Reshaping a minibinder against a DinB-like protein

An arginine on a loop of the target, a DinB-like domain-containing protein from the Terrabacteria group, was ringed by backbone hydrogen bonds from the starting 80-residue minibinder. Every structure and outcome here was computed by a model, and none was measured.

Target sequence: MRVWLHRWEGDEQGWSAWSLDHLGFATWAPSRTEVLKRVPVKYGEYRLWLEQCGAGTSVEEAGAVEVVEEIIGDEVAFQDDLAPATAEEVSRCIHLLQCTRRGLLEAVAPLSDDVLDWDPPYRRFAPFAWWKSVRQVVEHVALTEVGYYLPSVGWRPAFHPQALREMAWQDQLRVSRQETLRFLEELSSSSDRARVRETDEVWSVRKVLRRLVWHERLHWKSIRRIVREYDRSHRA

Starting binder: MEKGKFTLEDILEQDEPPSYSTKQYLEVLEDFAEQAKDPKLKEEIAKLAEEVKKDPDMKDSIIIAALFKINDKIEEEKKQ

In silico complex, binder last:
């Protein structure tokens, strides 16, 4: 299994292991050795998730882990991120986003307002991390797509992303995802799929694709954890 | 599954660590203390528990790194 390593600097720390061969796959650990050890187990989990999505892969096991690139920084990009996205990668992104959205909605829809608005007693890892409750995590998912990921490659949404804050959580997810799908459907040429923006952060269309899938799946897991912890603290 | 106890397995389930509470970290450390055999390792666990309790601003990444190191030592004891 090919792995791309990112050592975080700044407010975020530790190591992320990505596979650009497996859209949205990543895991984290505090050290290089630990993140590489986690890859086979987390790939097994990712494959089971793919099978539930009807999006299985021919690669059944991770096999030997091969580090292809290793980068250091904040919001940097791999050299392989800078290649044009393929039409097949865009189509796979759309398919996997249907799966992440289905899972997120299934996790959130049955929740009462008490659970949605519960403020977990977690440590604050950074000043910018305003999302703690399930309702706030959902809003964060929506705002990140249209207010951060899409603009990072020069896309301008049809509405001001802050307008989402005035909506119910169902509309936040629906409206933001409609914009994301419009962006993805307009990536028809190789030049559209080759966009790169280099500022204090480095973004490309390929990086946006992997981050879109990764981000919603990540927060789906976070929501499930928050709900489980609500149950632990209110039923003991 | 009837246990409400927070363990390292709850942390490993996530792909990226969110923030956790002091109580959750202390529950992981209590579980480690029950598993550890070496008195020096039990003392190391107790020291980390005191540090976590005293410093509400200690970064999650630092705490989790220490938990991984302790877990490695516990797993090494199981091989004996």
């Amino acid at each position: 299994m090919r792995v791309w390593l990112h050592r975080w600097e700044g407010d975020e720390q530790g190591w992320s292991a990505w596979s650009l061969d497996h859209l949205g796959f990543a895991t984290w650990a505090p050290s290089r050795t630990e993140v590489l050890k986690r890859v086979p187990v987390k790939y097994g989990e990712y494959r089971l998730w793919l099978e539930q999505c009807g999006a299985g892969t021919s690669v059944e096991e991770a096999g030997a882990v091969e580090v292809v690139e290793e980068i250091i920084g904040d919001e940097v990009a791999f050299q392989d991120d800078l290649a044009p996205a393929t039409a097949e990668e865009v189509s796979r992104c759309i398919h996997l986003l249907q799966c992440t959205r289905r899972g997120l909605l299934e996790a959130v829809a049955p929740l009462s307002d008490d659970v949605l608005d519960w403020d977990p007693p977690y440590r604050r890892f950074a000043p910018f991390a305003w999302w703690k409750s399930v309702r706030q995590v959902v809003e964060h998912v929506a705002l990140t797509e249209v207010g951060y990921y899409l603009p990072s490659v020069g896309w301008r949404p049809a509405f001001h992303p802050q307008a989402l804050r005035e909506m119910a959580w169902q509309d936040q997810l629906r409206v933001s995802r409609q914009e994301t799908l419009r962006f993805l459907e307009e990536l028809s040429s190789s030049s559209d799929r080759a966009r790169v923006r280099e500022t204090d952060e480095v973004w490309s269309v390929r990086k946006v694709l992997r981050r879109l899938v990764w981000h919603e799946r990540l927060h789906w897991k976070s929501i499930r954890r928050i709900v489980r912890e609500y149950d632990r603290s209110h039923r003991a | 599954m009837e246990k409400g106890k927070f363990t390292l397995e709850d942390i490993l389930e996530q792909d990226e660590p969110p923030s956790y509470s002091t109580k959750q970290y202390l529950e992981v450390l209590e579980d480690f203390a029950e598993q550890a055999k070496d008195p020096k390792l039990k003392e190391e666990i107790a020291k980390l528990a005191e540090e976590v309790k005293k410093d509400p601003d200690m970064k999650d990444s630092i705490i989790i790194a220490a938990l991984f190191k302790i877990n490695d030592k516990i797993e090494e004891e199981k091989k004996q």

Each design was made from the best design so far and compared with it.

1. The first change was P56A, in a binder loop where the proline's backbone hydrogen-bonded to that arginine, target R123. Predicted binding stayed about level, and the starting binder remained the best design so far. Alanine made the same bond, which suggests that this backbone contact did not need the proline ring.

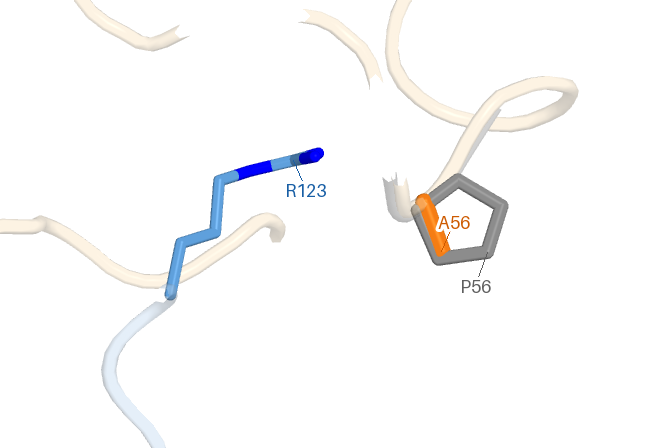
P56A beside target R123, with the old side chain in gray, the new one in orange and target residues in blue. Each close-up shows one of several predicted models, with close polar atoms joined by dashes; the description keeps to bonds found in a majority of the models.

2. F68L replaced a phenylalanine in the binder's fourth helix that rested against target P30 and E34. Computed binding hardly moved, and the change was not kept. Leucine reached both residues, so a smaller nonpolar side chain apparently served here too.

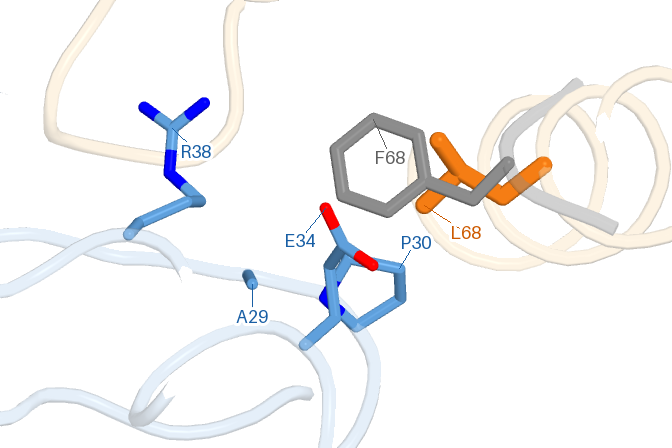
F68L with target A29, P30, E34 and R38.

3. K3E+G4N altered the binder's N-terminal loop, where K3 had no lasting contact and the G4 backbone hydrogen-bonded to target R232. The model found this design about as likely to bind, and it was set aside. E3 grazed target R235 and N4 hydrogen-bonded to it, perhaps merely trading one arginine contact for another.

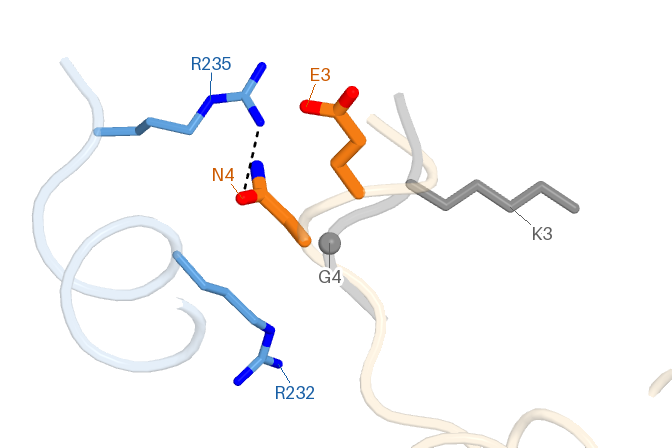
K3E+G4N near target R232 and R235.

4. D10E+D72N changed two binder aspartates. D10, in the first helix, formed salt bridges with target R228 and R232, while D72, in the fourth, paired with target K37 but lay close to the like-charged E34. The design was predicted to bind more tightly and became the best design so far.

The longer E10 kept both salt bridges, although it came near target E229. N72 hydrogen-bonded to both E34 and K37, and binder F68 gained contact with target R38. A neutral amide plausibly suited a spot between opposite charges, but the gain could not be assigned to either change alone.

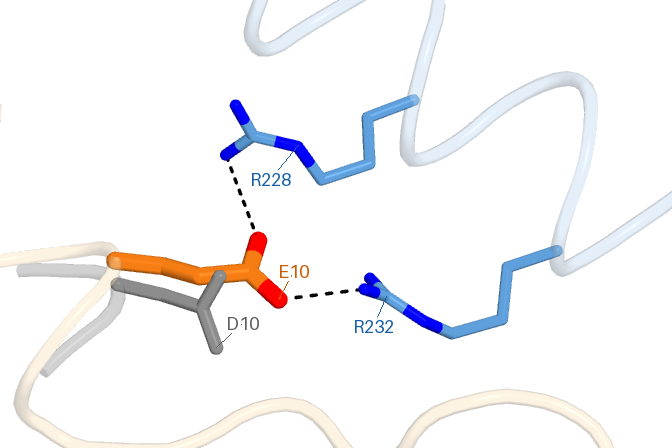
D10E with target R228 and R232.

5. G4N+E16G came next, in two binder loops. The G4 backbone bonded to target R232, and E16 lay against target L218. Computed binding went up, and both changes were carried forward.

N4 only brushed R232, and G16 had little contact with target W28, W214 and L218, but the neighboring binder D15 settled against target T27. Removing a charged side chain from largely nonpolar surroundings may have helped, as may glycine's flexibility. G4N had brought no gain alongside K3E, which hinted at E16G without isolating it.

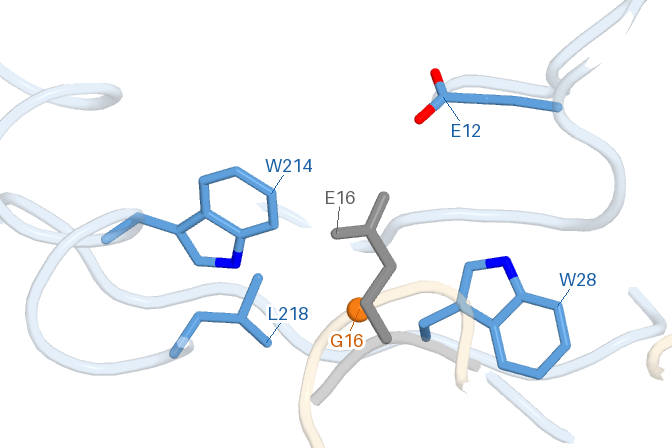
E16G among target E12, W28, W214 and L218.

6. I64F put an aromatic ring in the binder's fourth helix, where isoleucine had nestled against target W28 and P30. The design was less likely to bind, by the model, and was dropped. F64 touched W28 but not P30, and binder D15 no longer rested on target T27. The larger, flat side chain probably fitted this patch less well than the branched one.

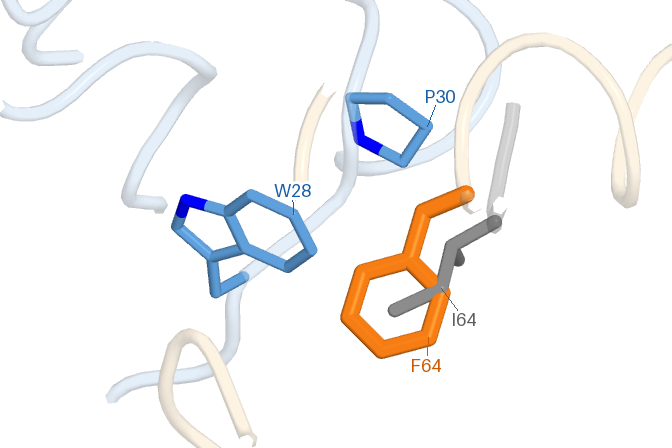
I64F against target W28 and P30.

7. In E13M+F68L, the first change removed a binder glutamate that paired with target R228 and bonded through its backbone to K42 and K221. The second replaced the ring lying on target P30, E34 and R38. Predicted binding was essentially unchanged, so neither was adopted.

M13 lay along target V41, K42 and E45 and kept the backbone bond to K42, while L68 held P30 and E34 only. New nonpolar contact may have offset the lost polar ones, which included the salt bridge from binder E10 to target R232.

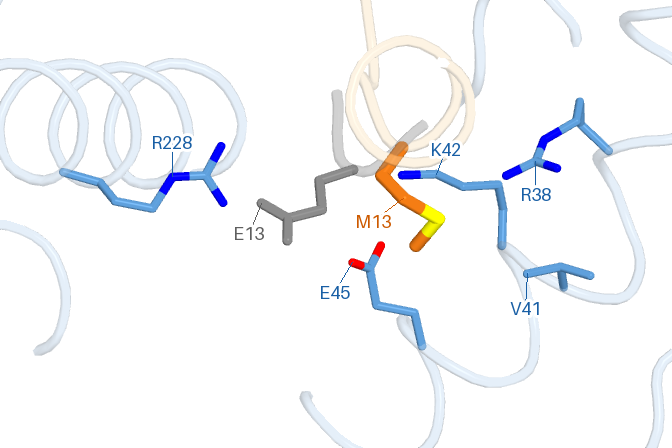
E13M with target R38, V41, K42, E45 and R228.

8. F6Y+F68Y added a hydroxyl to two binder phenylalanines. F6, in the N-terminal loop, skimmed target E229 and R232, and F68 sat on target P30, E34 and R38. Computed binding went down, and the pair was discarded.

Y6 leaned on E229, Y68 lost R38, and binder E10 lost its salt bridge to target R228. Neither tyrosine found a hydrogen bond to the target, so the added polarity may have been a cost, though this design could not show at which position.

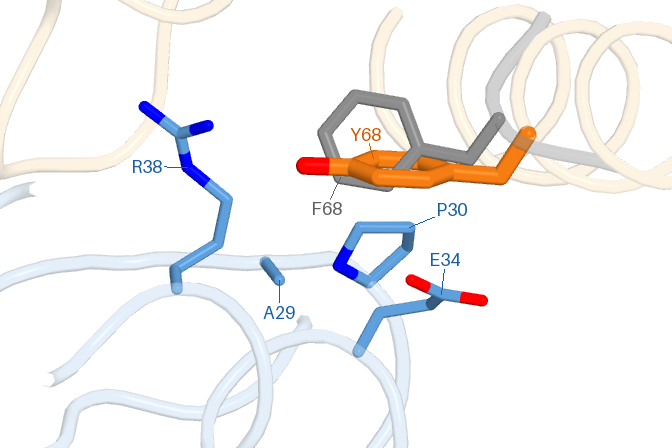
F68Y, made together with F6Y, near target A29, P30, E34 and R38.

9. N4E+P17G changed binder N4, which scarcely reached target R232, and the loop residue P17, which rested on target W28. The model saw no real difference in binding, and the best design so far stood. E4 stayed at the fringe of R232 without forming a salt bridge, and G17 just grazed target F125. The proline's contact with W28 seemed dispensable, at least in this combination.

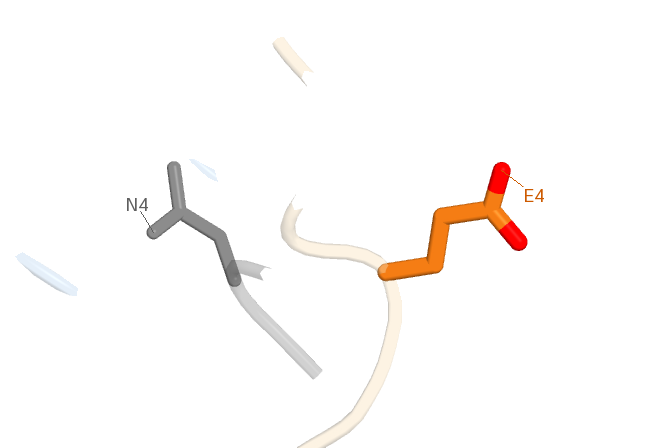
N4E, with the old binder laid onto the new pose and no target residue close enough to draw.

10. D60N neutralized an aspartate in the binder's fourth helix that lay against target R123. This design was more likely to bind, by the model, and took over as the best design so far.

N60 hydrogen-bonded to the backbone of R123. Binder S19 also gained contact with target Y122 and a bond to the backbone of F125, while binder D15 and P17 lost contacts with target W28. An acid might look like the natural partner for arginine, but D60 had formed no salt bridge with it. Asparagine can donate a hydrogen bond to a backbone carbonyl, which a charged aspartate cannot, and that was the likely advantage.

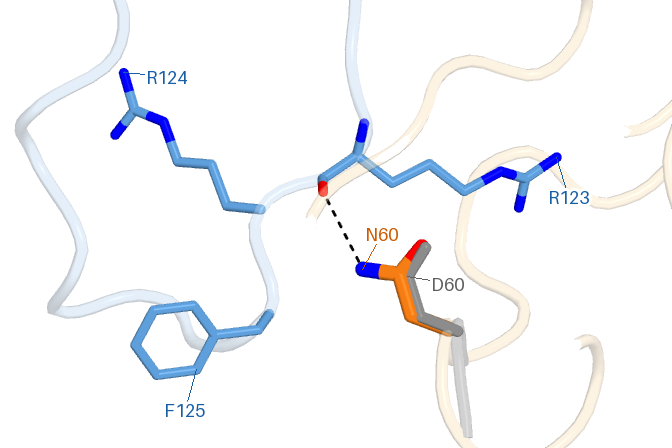
D60N beside target R123, R124 and F125.

11. Q14D+Q24M replaced two binder glutamines. Q14, in a loop, bonded through its backbone to target R38, and Q24, in the second helix, touched and hydrogen-bonded to target E229. The model predicted weaker binding, and both glutamines stayed.

D14 kept the backbone bond and added a salt bridge with target R225. M24 lay against R225 and E229 but could not replace the amide's hydrogen bond. That loss may have outweighed the new charge pair, although either change could have been responsible.

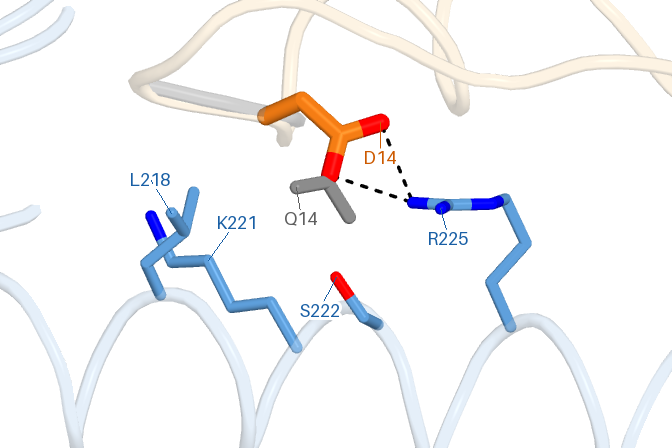
Q14D with target L218, K221, S222 and R225.

12. E10D+D57E shortened one binder acid and lengthened another. E10 bridged target R228 and R232, whereas the loop residue D57 had only glancing contact with target R123. Computed binding fell, and the design was not pursued. D10 paired with R228 alone, and E57 remained peripheral. The shorter reach at position 10 was the more visible explanation, but a tentative one, since aspartate had reached both arginines in the starting binder.

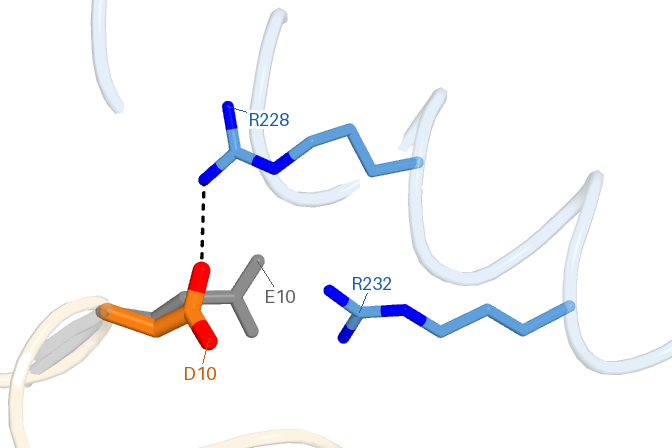
E10D with target R228 and R232.

13. K3E+E27D involved the binder's N-terminal loop and second helix, at two positions with no persistent target contact. Predicted binding held roughly steady, and the changes were left behind. E3 only brushed target R232, and D27 stayed clear of the target. As with the earlier acids near the N-terminus, mere proximity to an arginine seemed to add little.

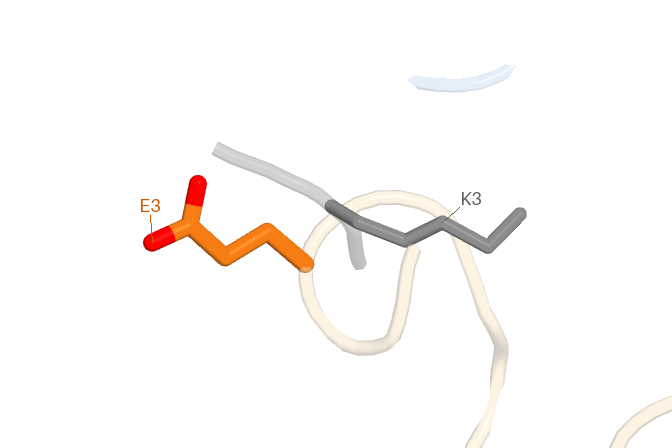
K3E, with no target residue close enough to draw.

14. F68Y was then made alone, at the binder ring that covered target P30, E34 and R38. The design was predicted to bind more weakly, so phenylalanine was retained.

Y68 kept P30 and E34 but lost R38, and binder Q14 lost its backbone bond to the same arginine. Leucine had also missed R38 with no predicted penalty, so that missing side-chain contact was an incomplete explanation. More likely, the hydroxyl added bulk and polarity without finding a partner.

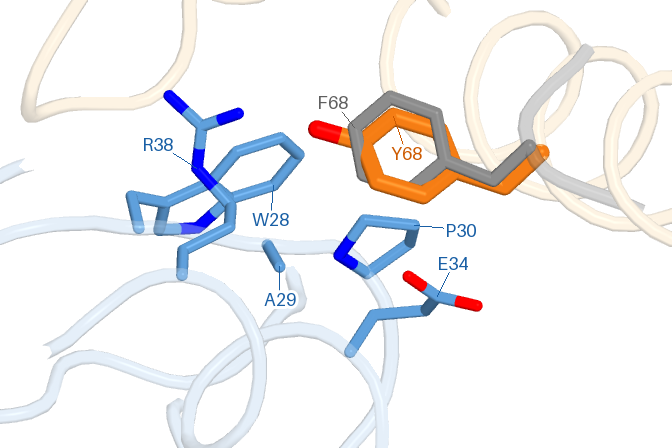
F68Y as a single change, with target W28, A29, P30, E34 and R38.

15. P17V+F68Y combined the tyrosine with a change at binder P17, which now rested on target F125. F68 again began on target P30, E34 and R38. By the model, binding became less likely, and the best design so far was unchanged.

V17 lay against target E12 and W28, Y68 again missed R38, and binder L12 and Q14 lost backbone bonds to target K42 and R38, respectively. The tyrosine could have accounted for the decline, and valine's new contacts did not rescue it.

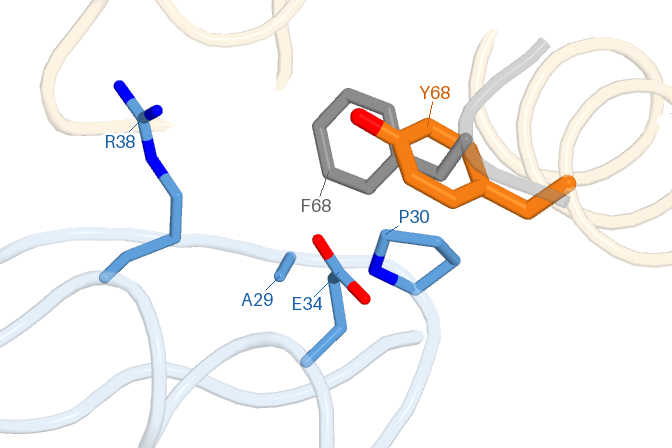
F68Y, made together with P17V, near target A29, P30, E34 and R38.

16. Q24M+F68Y replaced both the binder amide bonded to target E229 and the ring on target P30, E34 and R38. Computed binding dropped sharply, and the design was rejected.

M24 touched only target R225, and Y68 lacked R38. Binder E10 lost its salt bridge to target R232, and the backbone bonds of binder L12 and Q14 to target K42 and R38 disappeared. The fall exceeded that of F68Y alone, suggesting that losing the glutamine added a cost of its own.

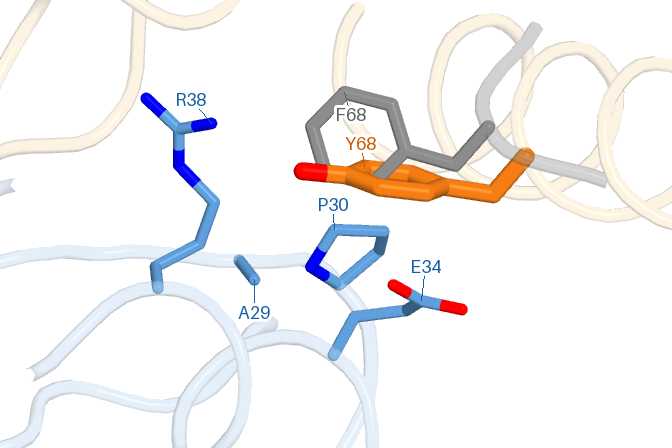
F68Y, made together with Q24M, near target A29, P30, E34 and R38.

The best design overall was design 10, which carried G4N+D10E+E16G+D60N+D72N. It was predicted to bind far more tightly than the starting binder, and the model was confident in its interface.

Final binder: MEKNKFTLEEILEQDGPPSYSTKQYLEVLEDFAEQAKDPKLKEEIAKLAEEVKKDPDMKNSIIIAALFKINNKIEEEKKQ

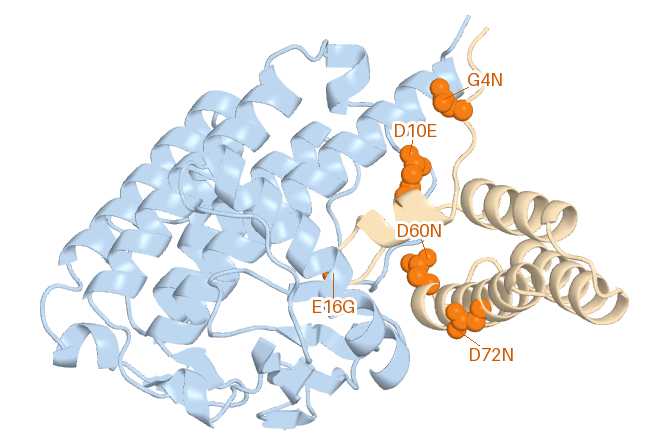
The final complex, with the target in pale blue, the binder in pale orange and the side chains that differed from the start as orange spheres.

The predictions favored a binder that surrounded target R123 with hydrogen bonds, from the backbones of Y20, V52, D55, P56 and M58 and the side chains of S19, T22 and N60. They favored acids that formed actual salt bridges, as binder E10 did with target R228 and R232, and binder D15 with target K42 and K221. Neutral amides suited binder position 60 by the target backbone and, less certainly, position 24 by target E229 and position 72 between target E34 and K37. Glycine at binder position 16 was part of a favored pair.

Around target W28 and P30, the model preferred well-fitted nonpolar side chains on the binder: isoleucine at 64, and phenylalanine or leucine at 68. It argued against phenylalanine at 64, tyrosine at 68 and probably methionine at 24, and it offered no reward for extra acids at the binder's N-terminal fringe.